Q: The target is a cupin domain-containing protein from Myxococcota.

Target sequence: MQIGHGPPSRRQAMFGGHGEVLVWDLLAGQPAAPFTSVLSCVLEAGGHVGRHVQQRDSEIVVGLTGCGEATVDGRAQPFGPGTVVFLPFRSTLELRNERADAPLRYLIVKATPAASEPKPAPARDDEPPER

Starting nanobody, numbered sequentially along the chain: EVQLQESGGGLVQAGGSLRLSCAASGRTSGTSHYGWFRQAPGKEREFVAEIIVRFGITYYADSVKGRFTISRDNAKNTVYLQMNSLKPEDTAVYYCAARLRDGGGELYWGQGTQVTVSS

Folding the sequences together gives this model.
């Protein structure tokens, strides 16, 4: 699997935000339990992924290039190359790329919550997958 | 809404310095980003420098790195662009821009200030 190989999914205004997110599904349907997704993402300059709850999985988000802001459970932090953000099941995430001149590139790894965490509810119709 | 007013432009000899100011008013506490852009005659507006308000992180276009410095005085709601070692190719109208955190992602623009660098 290679980041940026093949055509991405193009998402607009994710979770009530604005701007475009390009998404590559690096697992591409391969079984990889306990991992449920590995996504490569690009959030355009000025883009915003709105606040949303981790309804199915625990998630790790890894910054690759650019600089933006990740808000986890209402607490904002810088997000850029080498930043690792841990999102337990039911935590919230919001991402912003307030740069005027550069995309924000990041990786998302999702996994089934640990046995000590409650099982996720089914996804709601108004919460698109992060693909 | 944010209103922006640039000042400090003018005529300067190559190698000289100018400091531009951008006074912000209105919903300044909701502003998440300030930037400077410039537009030379017959060219498209281009990015110069920016500051991310919450963390004070700055970025510069390659053409101005090491010569220009963006800074912010939070108490005065003013953003500055210190321009040193000016070159004729820096001649342009300079625009201040801002983004509101809870807005739709659009930039609010000032009216611009002319900078002319003579050789």
């Amino acid at each position: 699997m290679q980041i940026g190989h093949g055509p991405p999914s193009r998402r607009q205004a994710m979770f009530g935000g604005h701007g475009e997110v390009l998404v590559w599904d690096l697992l591409a349907g391969q079984p990889a339990a306990p991992f449920t997704s590995v996504l490569s993402c690009v959030l355009e300059a000025g883009g915003h992924v709105g606040r949303h709850v981790q309804q199915r999985d625990s998630e790790i988000v890894v910054g690759l290039t650019g600089c933006g802001e990740a808000t986890v459970d209402g607490r904002a932090q810088p997000f850029g190359p080498g930043t690792v953000v841990f999102l337990p099941f039911r935590s919230t995430l919001e991402l912003r790329n307030e740069r005027a001149d550069a995309p924000l590139r990041y990786l998302i790894v999702k996994a089934t919550p640990a046995a000590s965490e409650p099982k996720p509810a089914p996804a709601r119709d108004d919460e698109p997958p992060e693909r | 809404e944010v209103q922006l007013q640039e000042s400090g432009g003018g005529l300067v000899q190559a190698g000289g310095s100018l400091r531009l100011s951008c006074a912000a008013s209105g919903r300044t506490s909701g502003t998440s980003h300030y930037g400077w852009f410039r537009q030379a005659p017959g060219k498209e507006r281009e990015f110069v420098a920016e500051i991310i308000v919450r963390f004070g992180i700055t970025y510069y276009a390659d053409s101005v790195k090491g010569r220009f410095t963006i800074s912010r005085d939070n108490a005065k709601n003013t953003v500055y662009l210190q321009m040193n070692s000016l070159k004729p190719e820096d001649t342009a109208v300079y625009y201040c821009a801002a983004r509101l955190r809870d807005g739709g992602g659009e930039l609010y623009w000032g009216q611009g200030t002319q900078v002319t660098v003579s050789s």

A: Every structure and outcome here is a computed prediction, and none has been confirmed by experiment.

Q: What does R54S, in the binder's CDR2, do?

A: The variant ranks far worse than the starting design, which remains the parent. Binder Arg54 forms a salt bridge with target Glu69 and rests against target Ala76. With serine, the complex cannot be modelled reliably, probably because a short, neutral side chain cannot replace that charge pair.

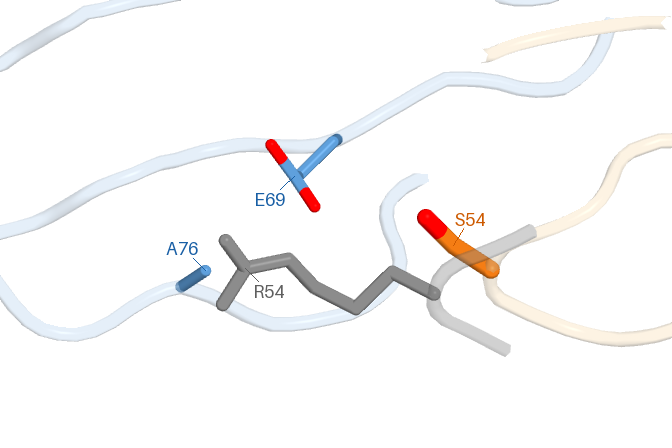
R54S near target Glu69 and Ala76, with the old side chain in gray, the new one in orange and target residues in blue. Here and below, any dashes link polar atoms that lie close in one sampled model; the discussion ignores those that don't recur across predictions.

Q: And R54V at the same position?

A: Predicted binding is sharply reduced, so Arg54 stays. Valine offers a hydrophobic surface that might suit target Ala76, yet no dependable binding mode emerges. Both replacements lack arginine's length and positive charge, which suggests that reaching target Glu69 is what matters.

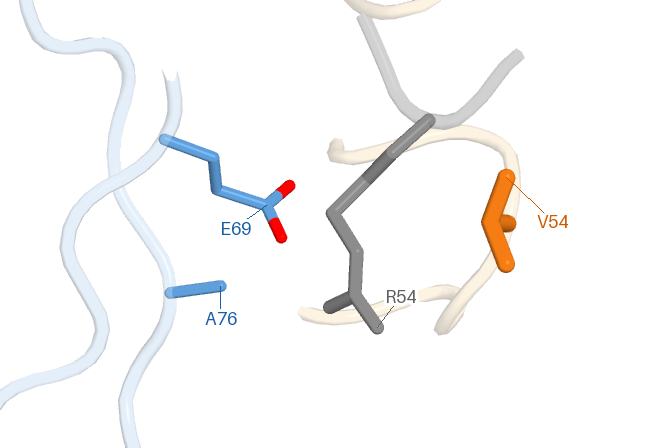
R54V beside target Glu69 and Ala76.

Q: How does H33M in CDR1 fare?

A: It ranks better and becomes the parent. Binder His33 lies against target Glu98, whereas methionine only grazes target Glu98 and Ala100. Binder Glu50 also gains packing against Ala100. The flexible, nonpolar side chain may let its neighbors settle closer, since its own contacts hardly explain the gain.

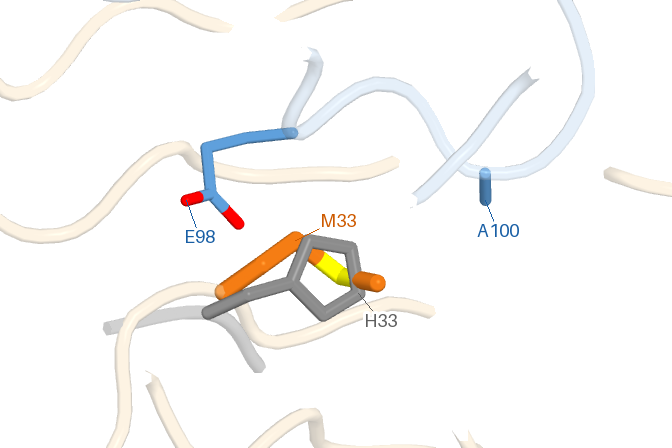
H33M with target Glu98 and Ala100.

Q: What about R101Y in CDR3?

A: Predicted binding is essentially unchanged, and the parent keeps arginine. Binder Arg101 makes a salt bridge to target Glu69 but sits close to the like charge of target Arg96. Tyrosine hydrogen-bonds to Glu69 and retains the packing and backbone hydrogen bond with Arg96. Losing an attraction and a repulsion together may roughly cancel out.

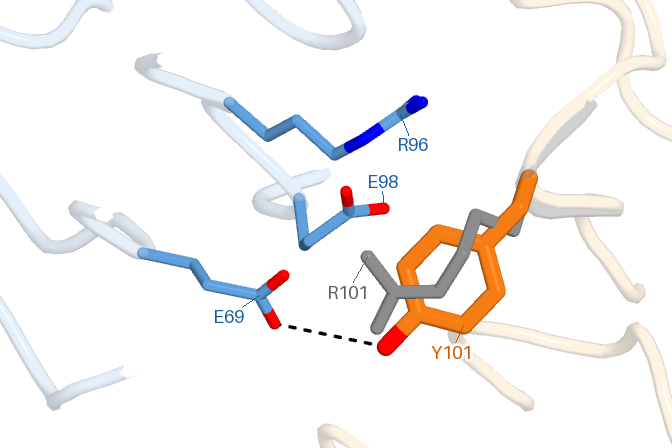
R101Y among target Glu69, Arg96 and Glu98.

Q: What happens with G104D, further along CDR3?

A: The variant ranks about level with the parent and is not kept. Binder Gly104 just brushes His18 in a target loop, while Asp104 makes a backbone hydrogen bond to it. Such a bond needs no particular side chain, so the carboxylate may have little to add.

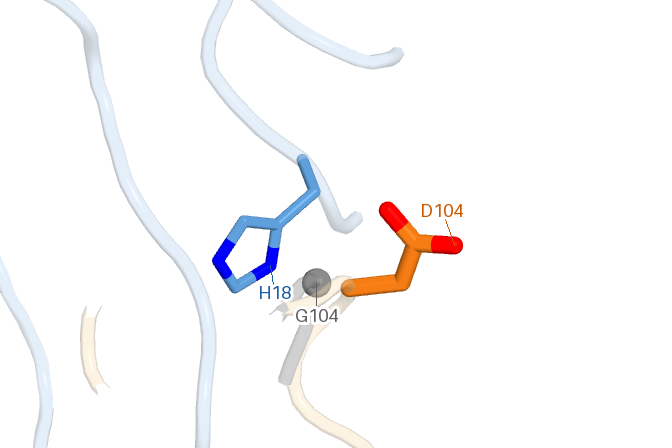
G104D next to target His18.

Q: How does S32D/Y59V/R101N do, with a change in each CDR?

A: It is predicted to destabilize the complex severely and is dropped. In the parent, binder Ser32 hydrogen-bonds to target Glu98, binder Tyr59 leans on target Cys67 and Arg99, and binder Arg101 pairs with target Glu69. The variant cannot be placed on the target with confidence. Aspartate could repel Glu98, valine offers less packing surface and asparagine removes a charge, but the blame cannot be assigned to any one of them.

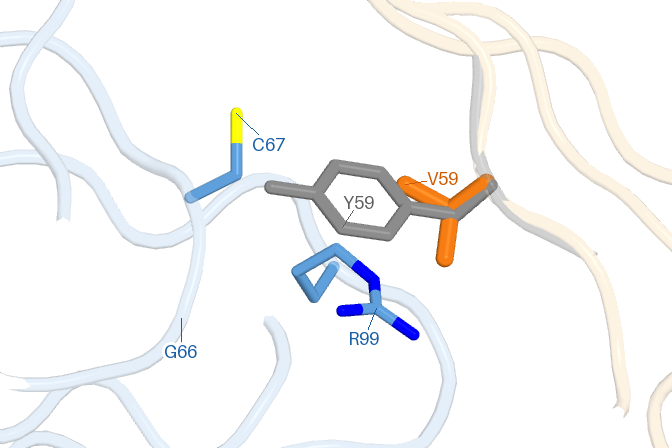
Y59V near target Gly66, Cys67 and Arg99, with the variant laid onto the parent's pose.

Q: And I52H/F55N/G104S, across CDR2 and CDR3?

A: This one ranks worse, leaving the parent in place. Binder Phe55 covers target Glu69, Ala76, Gln77 and Pro78, all in strands, while asparagine leaves that patch and only skims target Cys67. Binder His52 keeps isoleucine's contact with target Glu98 and adds target Cys67 and Arg99, and binder Ser104 is as marginal as glycine.

Some packing appears elsewhere, but binder Arg101 loses its backbone hydrogen bond to target Arg96. Uncovering the strand patch is a plausible cause, though F55N is not tested alone.

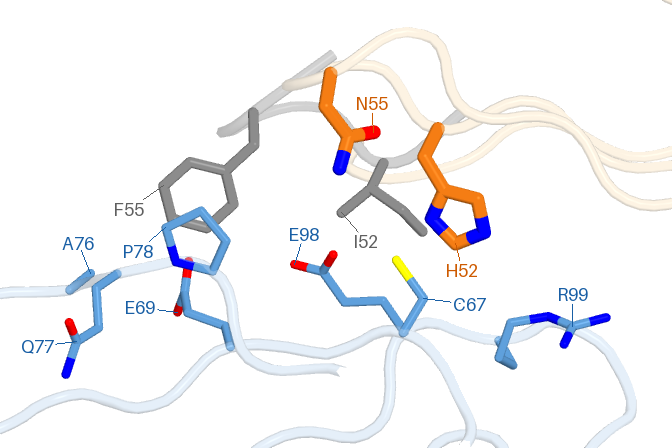
I52H and F55N with target Cys67, Glu69, Ala76, Gln77, Pro78, Glu98 and Arg99.

Q: What does F55W do?

A: Predicted binding is improved, and the change joins H33M in the parent. Tryptophan covers the same target patch as phenylalanine and adds a hydrogen bond to target Glu69, although binder Arg54 no longer rests on target Ala76. The indole probably suits this spot because it combines a broad, flat face with a hydrogen-bond donor.

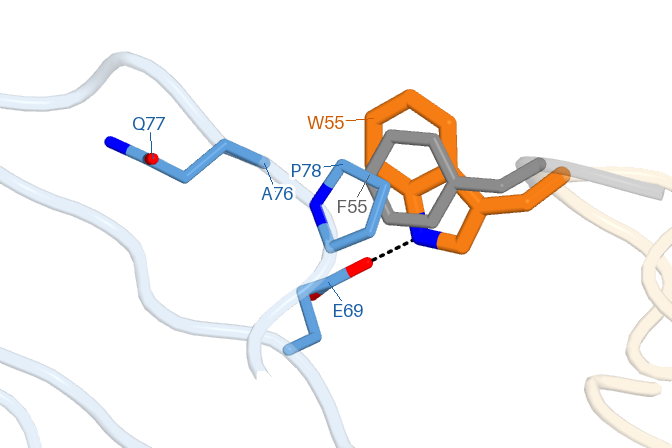
F55W with target Glu69, Ala76, Gln77 and Pro78.

Q: How about I52L in CDR2?

A: The ranking hardly moves, so the parent retains Ile52. Isoleucine now touches target Glu98 and Arg99, and leucine keeps only the latter contact. The binder's own Arg99 gains a hydrogen bond to the backbone of target Ala100, while binder Phe47 loses contact with target Asp101. This looks like an even trade between similar hydrophobic side chains.

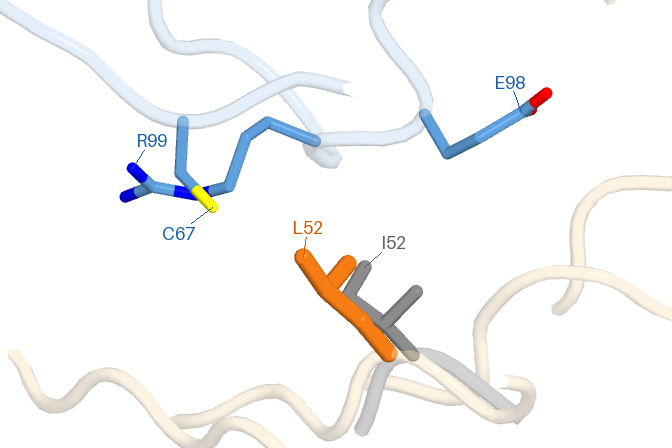
I52L near target Cys67, Glu98 and Arg99.

Q: And Y59D, also in CDR2?

A: Predicted binding is about the same, and tyrosine stays. Its ring lies against target Cys67 and Arg99. Aspartate gives up Cys67 but still touches target Arg99 and forms a salt bridge with it, and binder Arg99 again gains the bond to target Ala100. Charge pairing may make up for the lost ring.

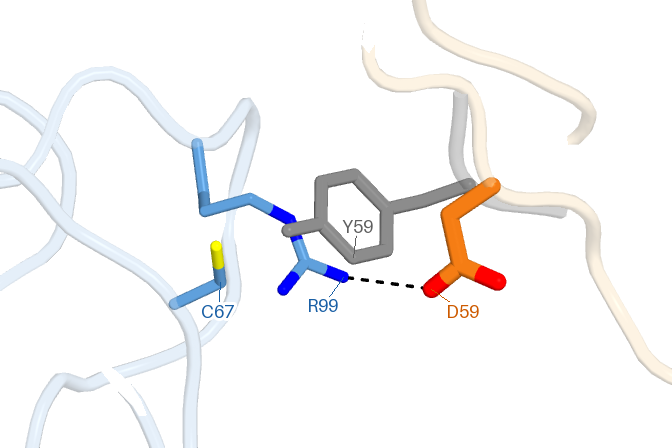
Y59D beside target Cys67 and Arg99.

Q: What comes of I52L/I57S/R101Y?

A: The combination ranks worse and is set aside. Binder Leu52 touches target Glu98 but not target Arg99. Binder Tyr101 keeps its packing and backbone bond with target Arg96, but no hydrogen bond replaces the salt bridge to target Glu69. Binder Asp102 also loses its salt bridge to Arg96, and binder Gly104 its backbone bond to target His18.

Position 57 of the binder has no consistent contact before or after. Since I52L and R101Y are each neutral alone, the cost may come indirectly from serine or from the combination.

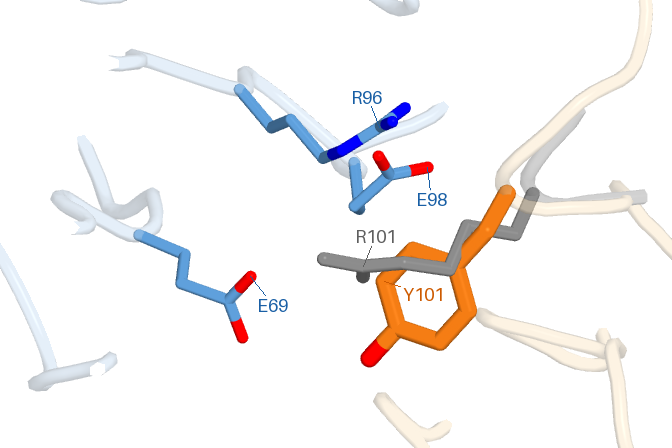
R101Y in this variant, with target Glu69, Arg96 and Glu98.

Q: What is the effect of R99P in the binder's CDR3?

A: It ranks far worse, and the parent stands. Binder Arg99 sits against target Gly46 and hydrogen-bonds to the backbone of target Glu98 and Arg99. With proline, the prediction finds no trustworthy arrangement of the two chains. Proline cannot donate hydrogen bonds and restricts the backbone, so it probably removes an anchor and may also distort CDR3.

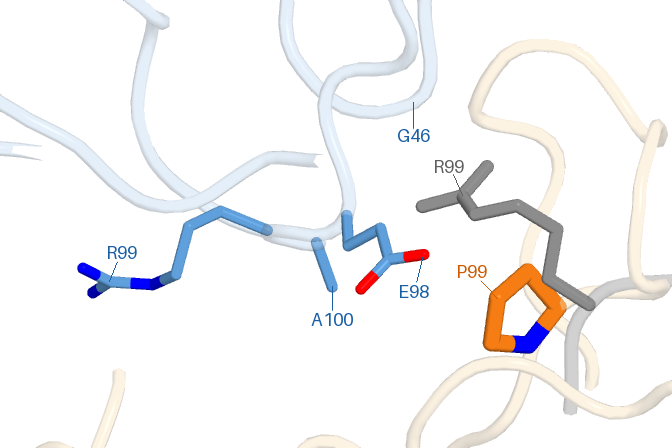
R99P with target Gly46, Glu98, Arg99 and Ala100.

Q: What comes of I52L/R101Y/E106K?

A: Together they are predicted to stabilize the complex, and all three pass into the parent. Binder Leu52 shifts from target Glu98 to Cys67 while still touching target Arg99. Binder Tyr101 hydrogen-bonds to target Glu69, nestles among target Glu69, Arg96 and Glu98, and keeps the backbone bond to Arg96. Binder Arg99 gains a bond to the backbone of target Ala100. In exchange, binder Trp55 loses its hydrogen bond to Glu69, and binder Asp102 its salt bridge to Arg96.

Neither glutamate nor lysine at CDR3 position 106 makes a lasting target contact. This variant differs from I52L/I57S/R101Y only at positions 57 and 106, so those sites seem to matter indirectly, but no single change can take the credit.

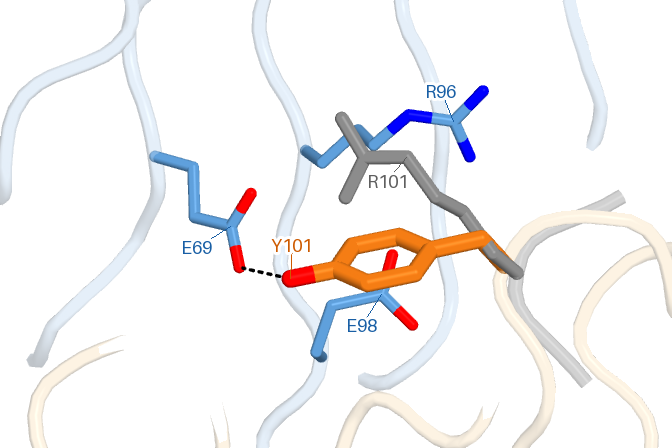
R101Y in this combination, near target Glu69, Arg96 and Glu98.

Q: How does I57M/G104D/G105P compare, spanning CDR2 and CDR3?

A: Predicted binding is greatly reduced, and none of the changes is kept. Binder Met57 presses on target Cys67 and binder Pro105 on target His18, where the old residues make only glancing contact. However, binder Asp104 loses glycine's backbone bond to His18. Binder Leu52 slips from Cys67 to target Glu98, and binder Phe47 and Arg99 lose packing with target Ala100 and Glu98, respectively.

G104D alone is neutral in an earlier parent, so the trouble may lie in proline or in replacing two adjacent glycines, though methionine could contribute.

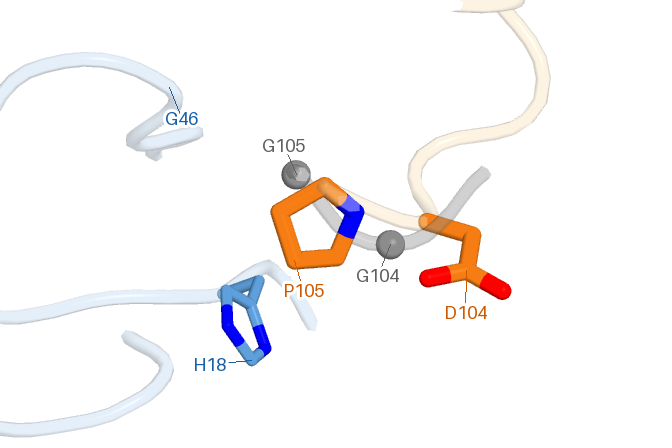
G105P and G104D near target His18 and Gly46.

Q: And Y59F/G105F/L107H, in the same two loops?

A: The variant ranks far worse and is discarded. In the parent, binder Tyr59 lies against target Cys67 and Arg99, binder Gly105 lightly meets target His18 and Gly46, and binder Leu107 grazes target Ala100. The variant's placement is too uncertain to show new contacts. A bulky ring at 105 could crowd the interface, but the lost tyrosine hydroxyl or the more polar residue at 107 could also matter.

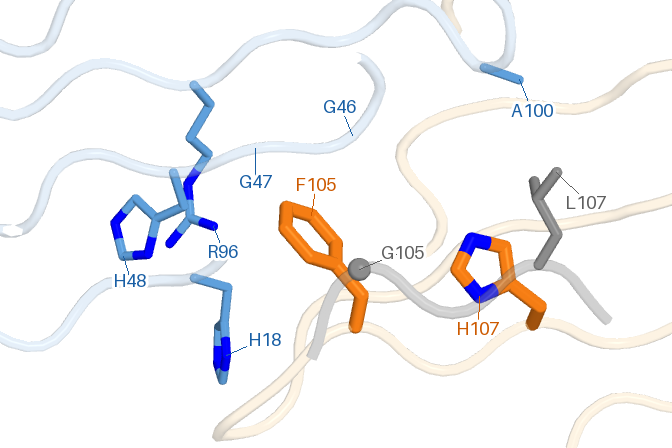
G105F and L107H with target His18, Gly46, Gly47, His48, Arg96 and Ala100.

Q: What does E50A in CDR2 do?

A: It is predicted to destabilize the complex strongly, so Glu50 stays. This binder glutamate lies along target Arg99, forms a salt bridge with it and hydrogen-bonds to the backbone of target Ala100. Alanine can make neither polar interaction, which probably explains why no reliable complex is modelled.

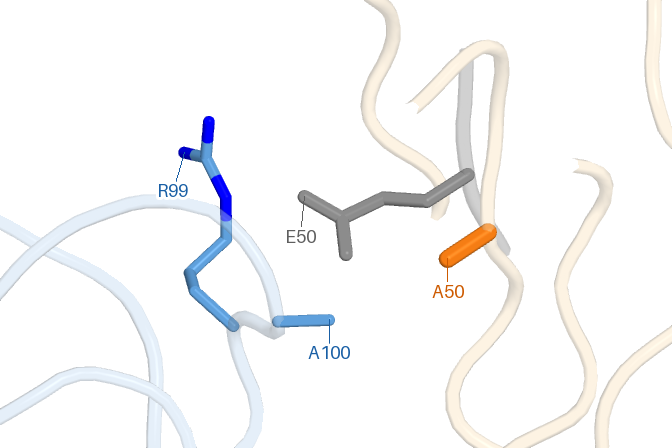
E50A beside target Arg99 and Ala100.

Q: Which design is best overall?

A: The one carrying H33M/I52L/F55W/R101Y/E106K. It ranks far better than the start, and its interface is predicted with confidence.

Its sequence is: EVQLQESGGGLVQAGGSLRLSCAASGRTSGTSMYGWFRQAPGKEREFVAEILVRWGITYYADSVKGRFTISRDNAKNTVYLQMNSLKPEDTAVYYCAARLYDGGGKLYWGQGTQVTVSS

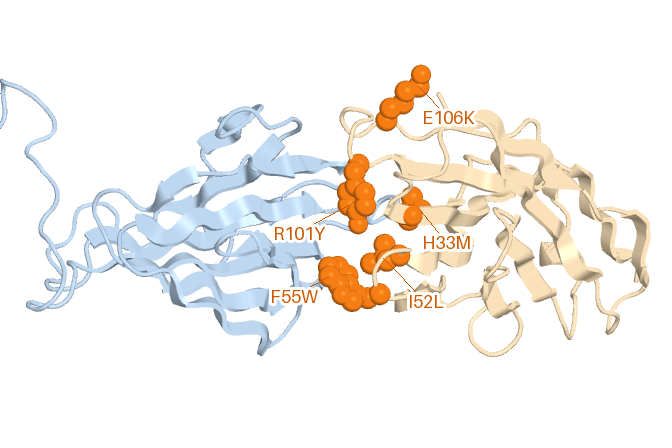
The whole final complex, with the target in pale blue, the binder in pale orange and side chains that differ from the start as orange spheres.

Q: What does this target want from a binder?

A: The predictions favor a polar grip on the target loop from Glu98 to Asp101. Binder Glu50 supplies an acid for target Arg99, and binder Arg99 donates hydrogen bonds to the loop's backbone. Around them, binder Ser32 bonds to target Glu98, while binder Met33 and framework residues Phe37 and Phe47 give target Ala100 a nonpolar surround.

On the target's strands, they favor a long, positive side chain at binder position 54 to pair with target Glu69, and a large aromatic at 55, preferably tryptophan, over target Ala76 to Pro78.

Other binder positions are more tolerant. Position 52 accepts isoleucine or leucine, 59 tyrosine or aspartate, and 101 arginine or tyrosine, with tyrosine ranking best alongside Leu52, Ile57 and Lys106.

The predictions disfavor small, neutral residues at binder positions 50 and 54, and proline at 99. More tentatively, because the evidence comes from combined changes, they also argue against an acid at 32, a small polar residue at 55, and proline or a bulky ring in place of Gly105.